Substitutions in an antibody Fv modelled against a SAR202 methyltransferase domain

The antibody covered a surface of loops and neighbouring helices on the DNA-binding domain of a methylated-DNA-[protein]-cysteine S-methyltransferase from a SAR202 cluster bacterium. All structures and binding outcomes described here came from computation, and none was measured.

Target sequence: MINCANKLPNTFEKIYAVVSSIPLGLVMTYSQVALYSGVTNPRLVGNALFKLNENNRNIPWQRVVNSRGRISDRSQEQMKNQKNLLESEGVCFDENDRIDLDIYGV

Starting Fv sequence: VH: QVQLKESGPGLVAPSQSLSITCTVSGFSLTSSIVHWVRQPPGKGLEWLGIIAGEDVTDYDSALMSRLSISKDNSKSQVFLKMNSLQSTDTAMYYCASQFPIPGSLYIYWGQGTLVTVSA VL: DVLMTQTPLSLPVSLGDQASISCRSSQIPILSNANNLLEWYLQKPGQSPKLLIYKASKRFSGVPDRFSGSGSGTDFTLKISGVEAEDLGVYYCFQIFQDTRTFGGGTQLEIK

Residues were numbered sequentially along each chain, without an antibody numbering scheme. The heavy chain initially met target Leu24, Ser88 to Cys92, Ile103 and Tyr104. The light chain lay over target Ser21 to Leu26, Tyr36 and the C-terminal stretch. Each design was compared with its parent, the best sequence up to that point.

The first design carried heavy-chain S31F in CDR-H1, where the serine only grazed target Glu87, Ser88 and Gly90. It was predicted to be tolerated and was not kept. The ring packed against Glu87, but a nonpolar contact with an acidic residue probably offered little.

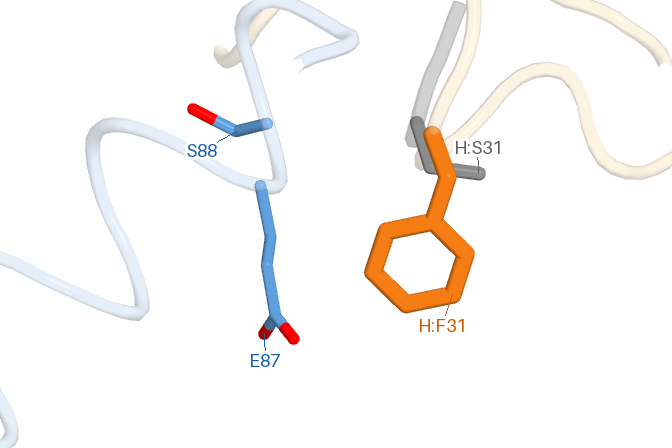
Heavy-chain S31F near target Glu87 and Ser88, with the old side chain gray, the new one orange and target residues blue. Dashes in these pictures mark polar contacts in a single prediction; some don't hold up in repeat predictions, and the text doesn't count them.

Heavy-chain E54N was combined with light-chain L31F. The CDR-H2 glutamate had no stable target contact, and the CDR-L1 leucine rested on target Val18 and Tyr36. This design outperformed the starting Fv in silico and became the parent. Asn54 packed on and hydrogen-bonded to target Ser88, while Phe31 lay against Tyr36. CDR-H3 also rearranged, losing contacts with target Tyr104 and gaining others at Cys92 and Asp94. A neutral amide plausibly suited the vicinity of target Glu87 and Glu89 better than a carboxylate, although neither substitution could be credited alone.

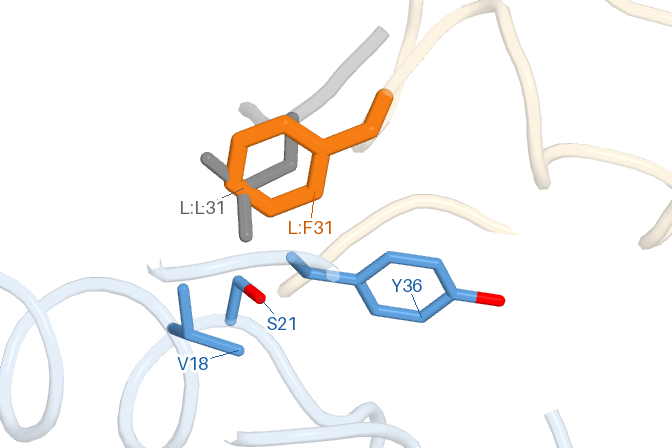
Light-chain L31F with target Val18, Ser21 and Tyr36, the old binder superimposed on the new pose.

Next came heavy-chain S32R with light-chain I96L. The serine skimmed target Ser88 and Gly90, and the CDR-L3 isoleucine packed on target Pro23. The pair ranked lower and was discarded. Arg32 formed no salt bridge, and Leu96 left Pro23, merely brushing Leu26. The lost packing or a poorly accommodated arginine could each have been responsible.

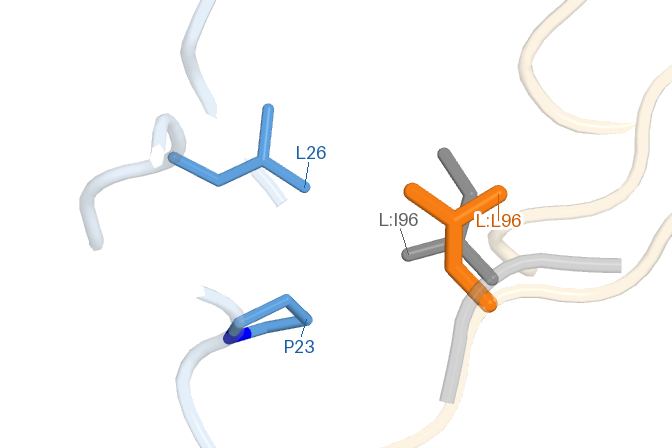
Light-chain I96L beside target Pro23 and Leu26.

Light-chain F31P and Q98G replaced the ring on target Tyr36 and a CDR-L3 glutamine that packed on target Ser20 and Ser21 and hydrogen-bonded to the Ser20 backbone. The ranking hardly moved, and the parent stayed. Both new residues made only marginal contact, suggesting that the lost interactions were dispensable or were offset by changes in loop conformation.

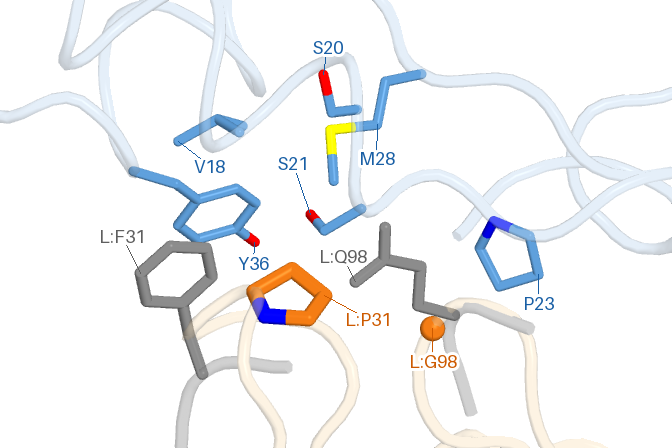
Light-chain F31P and Q98G with target residues including Ser20, Ser21 and Tyr36.

Light-chain Q98G, again removing the glutamine from target Ser20 and Ser21, was then paired with heavy-chain D58E, whose CDR-H2 aspartate lay at the fringe of target Leu24. This combination was predicted to be advantageous, and both substitutions were carried forward. Glu58 still only grazed Leu24, and Gly98 had little contact with Ser21 or Pro23. The contacts did not explain the gain.

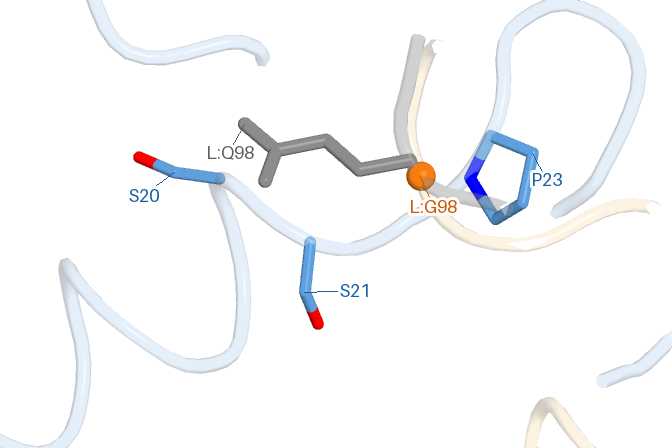
Light-chain Q98G near target Ser20, Ser21 and Pro23.

Heavy-chain I33L altered a CDR-H1 residue that packed on target Leu24 and Glu89. The design ranked higher and became the parent. Leu33 kept both partners, while heavy-chain Ile50 and Glu58 now packed on Leu24 and Val56 ceased to. Moving the side-chain branch farther from the backbone may have let the heavy chain fit more closely around this hydrophobic target residue.

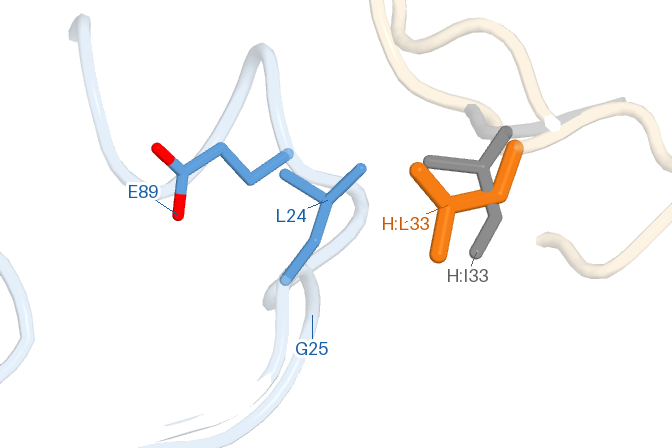
Heavy-chain I33L with target Leu24, Gly25 and Glu89.

In CDR-H3, heavy-chain S104Q lengthened a residue in slight contact with target Ile103 and Tyr104. The result was neutral in silico, so serine was retained. The glutamine remained just as peripheral, its amide apparently finding no partner.

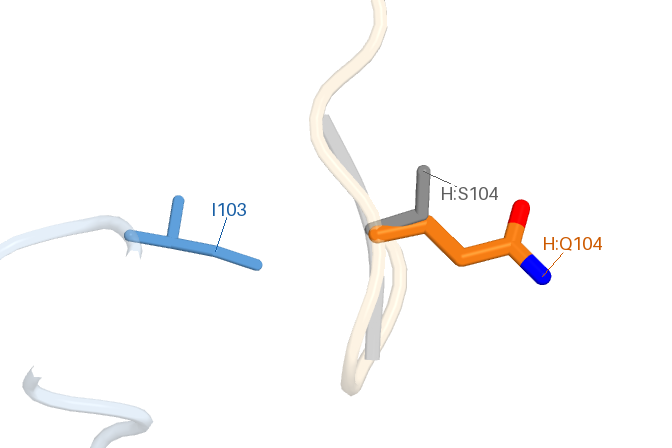
Heavy-chain S104Q next to target Ile103.

Light-chain L37V and K55E were introduced together. Leu37 packed among target Pro23, Leu26 and Val106, while Lys55 in CDR-L2 hydrogen-bonded to the backbone of target Leu101, Asp102 and Gly105. The design was predicted to be severely damaging and was dropped. Val37 reached only Leu26, Glu55 lost the hydrogen bonds, and light-chain Arg101 lost its bond to the target Leu24 backbone. A carboxylate cannot donate hydrogen bonds to carbonyls and may have been repelled by Asp102, but the shortened hydrophobic side chain could also have contributed.

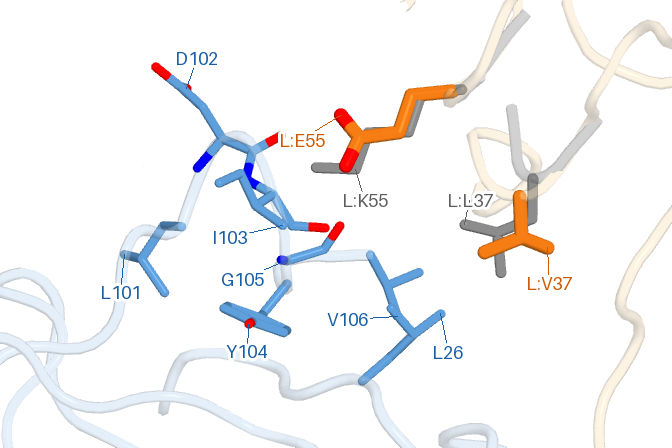
Light-chain K55E and L37V with target Leu26 and Leu101 to Val106.

Heavy-chain L105R placed a charge where a CDR-H3 leucine packed on target Ile103. It ranked level with the parent and was not adopted. Arginine also packed on Ile103, presumably using its aliphatic stem in place of the leucine.

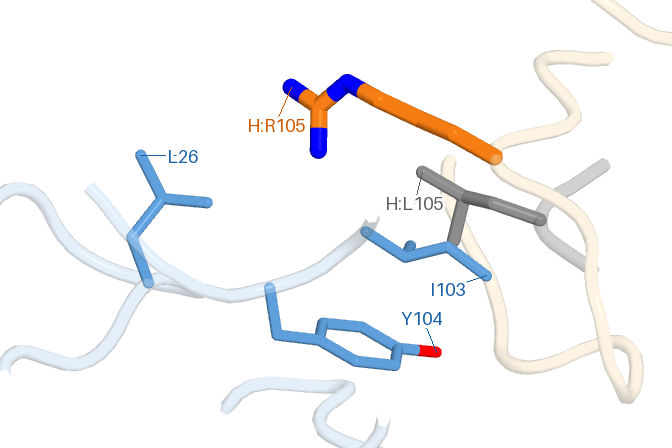
Heavy-chain L105R with target Leu26, Ile103 and Tyr104.

Heavy-chain P100F replaced the CDR-H3 proline lying against target Gly90 and Cys92. This design underperformed by a wide margin in silico and was rejected. Phenylalanine kept Gly90 and exchanged Cys92 for Tyr104. The large ring may have crowded a site that lay close to the target backbone.

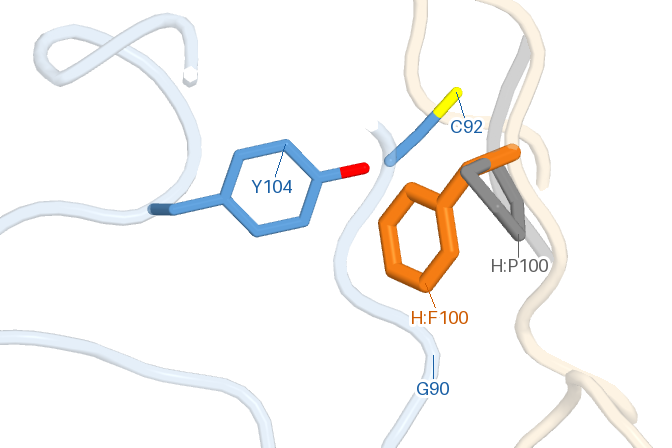
Heavy-chain P100F with target Gly90, Cys92 and Tyr104.

The same proline on target Gly90 and Cys92 was then changed by heavy-chain P100A. Alanine was predicted to be tolerated, leaving the parent in place. It packed on target Tyr104 instead of either former partner. The phenylalanine penalty therefore probably reflected bulk more than the loss of proline or its Cys92 contact.

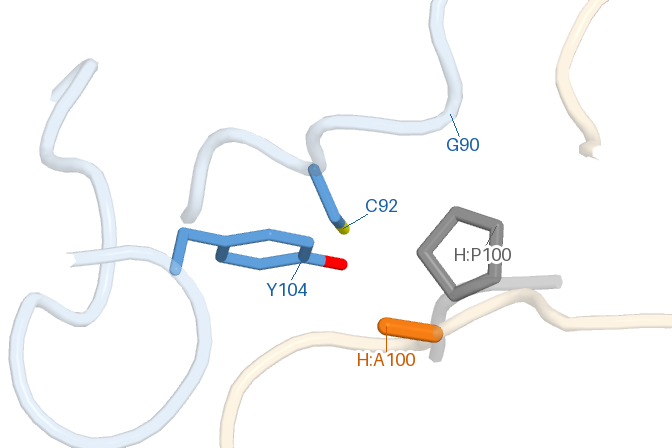
Heavy-chain P100A with target Gly90, Cys92 and Tyr104.

Light-chain I96Q put a polar residue in place of the isoleucine on target Pro23. It ranked about equally with the parent and was set aside. Gln96 preserved the Pro23 packing, and light-chain Phe97 and Gly98 engaged target Ser21, while light-chain Arg101 lost its hydrogen bond to target Leu24. These gains and losses may have cancelled.

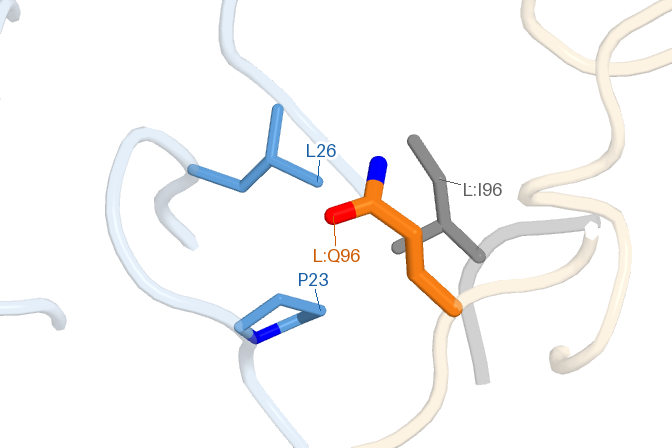
Light-chain I96Q beside target Pro23 and Leu26.

Heavy-chain T30N affected a CDR-H1 threonine at the margin of target Glu87 and Ser88. No appreciable change was predicted, and threonine stayed. Asparagine was similarly distant, probably too far away for its chemistry to matter.

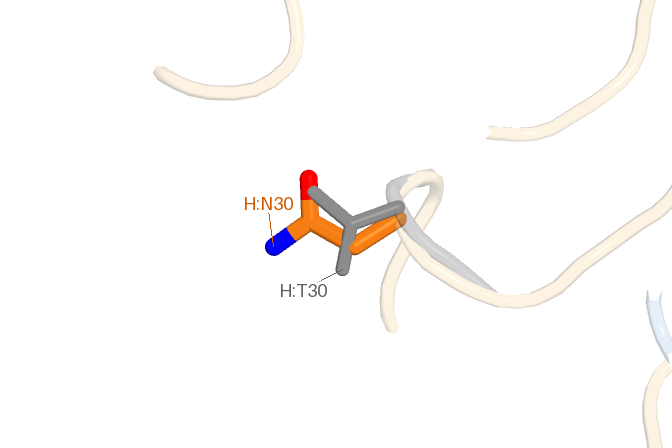
Heavy-chain T30N, with no target residue close enough to be drawn.

Heavy-chain G53K was combined with light-chain A34V. The CDR-H2 glycine made a backbone-to-backbone hydrogen bond with target Ser88, and the CDR-L1 alanine packed on target Tyr36. The design ranked far lower and was not retained. Lys53 kept that bond, added another to the target Glu87 backbone and packed on Glu87 and Ser88. However, Val34 drew away from Tyr36, and heavy-chain Ile50 lost target Leu24. Extra bulk at either position may have disturbed the fit enough to outweigh the new contacts.

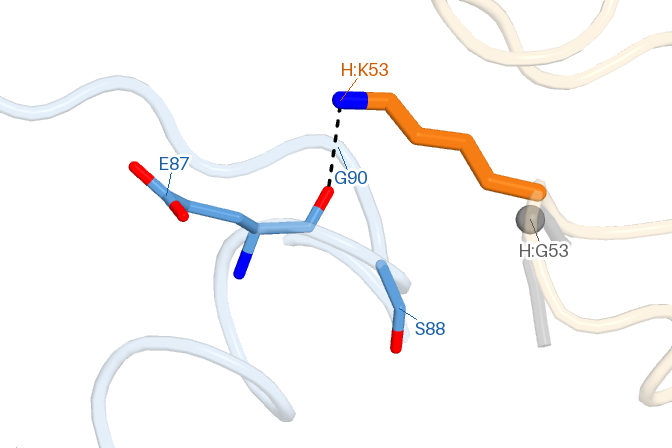
Heavy-chain G53K with target Glu87, Ser88 and Gly90.

Heavy-chain P100A, removing the proline from target Gly90 and Cys92, was also tried with light-chain I30P, whose CDR-L1 isoleucine grazed target Ser21. The pair performed like the parent in silico and was not kept. Ala100 again met target Tyr104, and Pro30 packed on Ser21. Since P100A alone had been neutral, the added Ser21 contact appeared to contribute little.

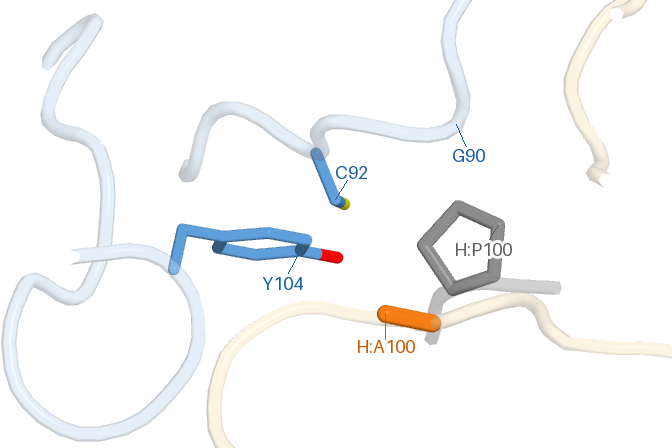
Heavy-chain P100A, shown with target Gly90, Cys92 and Tyr104.

The best design overall carried heavy-chain I33L, E54N and D58E with light-chain L31F and Q98G. It ranked far higher than the starting Fv, and its interface was predicted with confidence.

Final Fv sequence: VH: QVQLKESGPGLVAPSQSLSITCTVSGFSLTSSLVHWVRQPPGKGLEWLGIIAGNDVTEYDSALMSRLSISKDNSKSQVFLKMNSLQSTDTAMYYCASQFPIPGSLYIYWGQGTLVTVSA VL: DVLMTQTPLSLPVSLGDQASISCRSSQIPIFSNANNLLEWYLQKPGQSPKLLIYKASKRFSGVPDRFSGSGSGTDFTLKISGVEAEDLGVYYCFQIFGDTRTFGGGTQLEIK

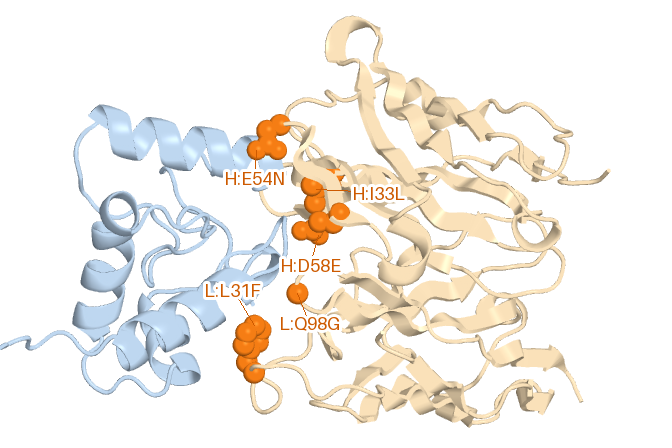
The final complex, with the target pale blue, the binder pale orange and side chains that differ from the start as orange spheres.

The predictions favored close aliphatic packing around target Leu24, supplied by heavy-chain Leu33, Ile50, Ala52 and the stem of Glu58, with light-chain Arg101 bonding to its backbone. Only Leu33 was shown to be advantageous by itself. At target Ser88, the preferred design used heavy-chain Gly53 and the neutral amide of Asn54, while target Gly90 and Cys92 suited a small residue at heavy-chain position 100. On the light chain, it kept Leu37 against target Pro23, Leu26 and Val106, Ile96 on Pro23, Phe31 and Ala34 on Tyr36, and Lys55 and Lys58 at the C-terminal stretch, the latter in a salt bridge with Asp102.

The predictions disfavored an aromatic ring at heavy-chain position 100. They also disfavored shortening light-chain Leu37 while reversing the charge of Lys55, enlarging heavy-chain Gly53 together with light-chain Ala34, and, less severely, pairing heavy-chain S32R with light-chain I96L. Heavy-chain positions 30, 31, 104 and 105 accepted the substitutions tried without predicted benefit.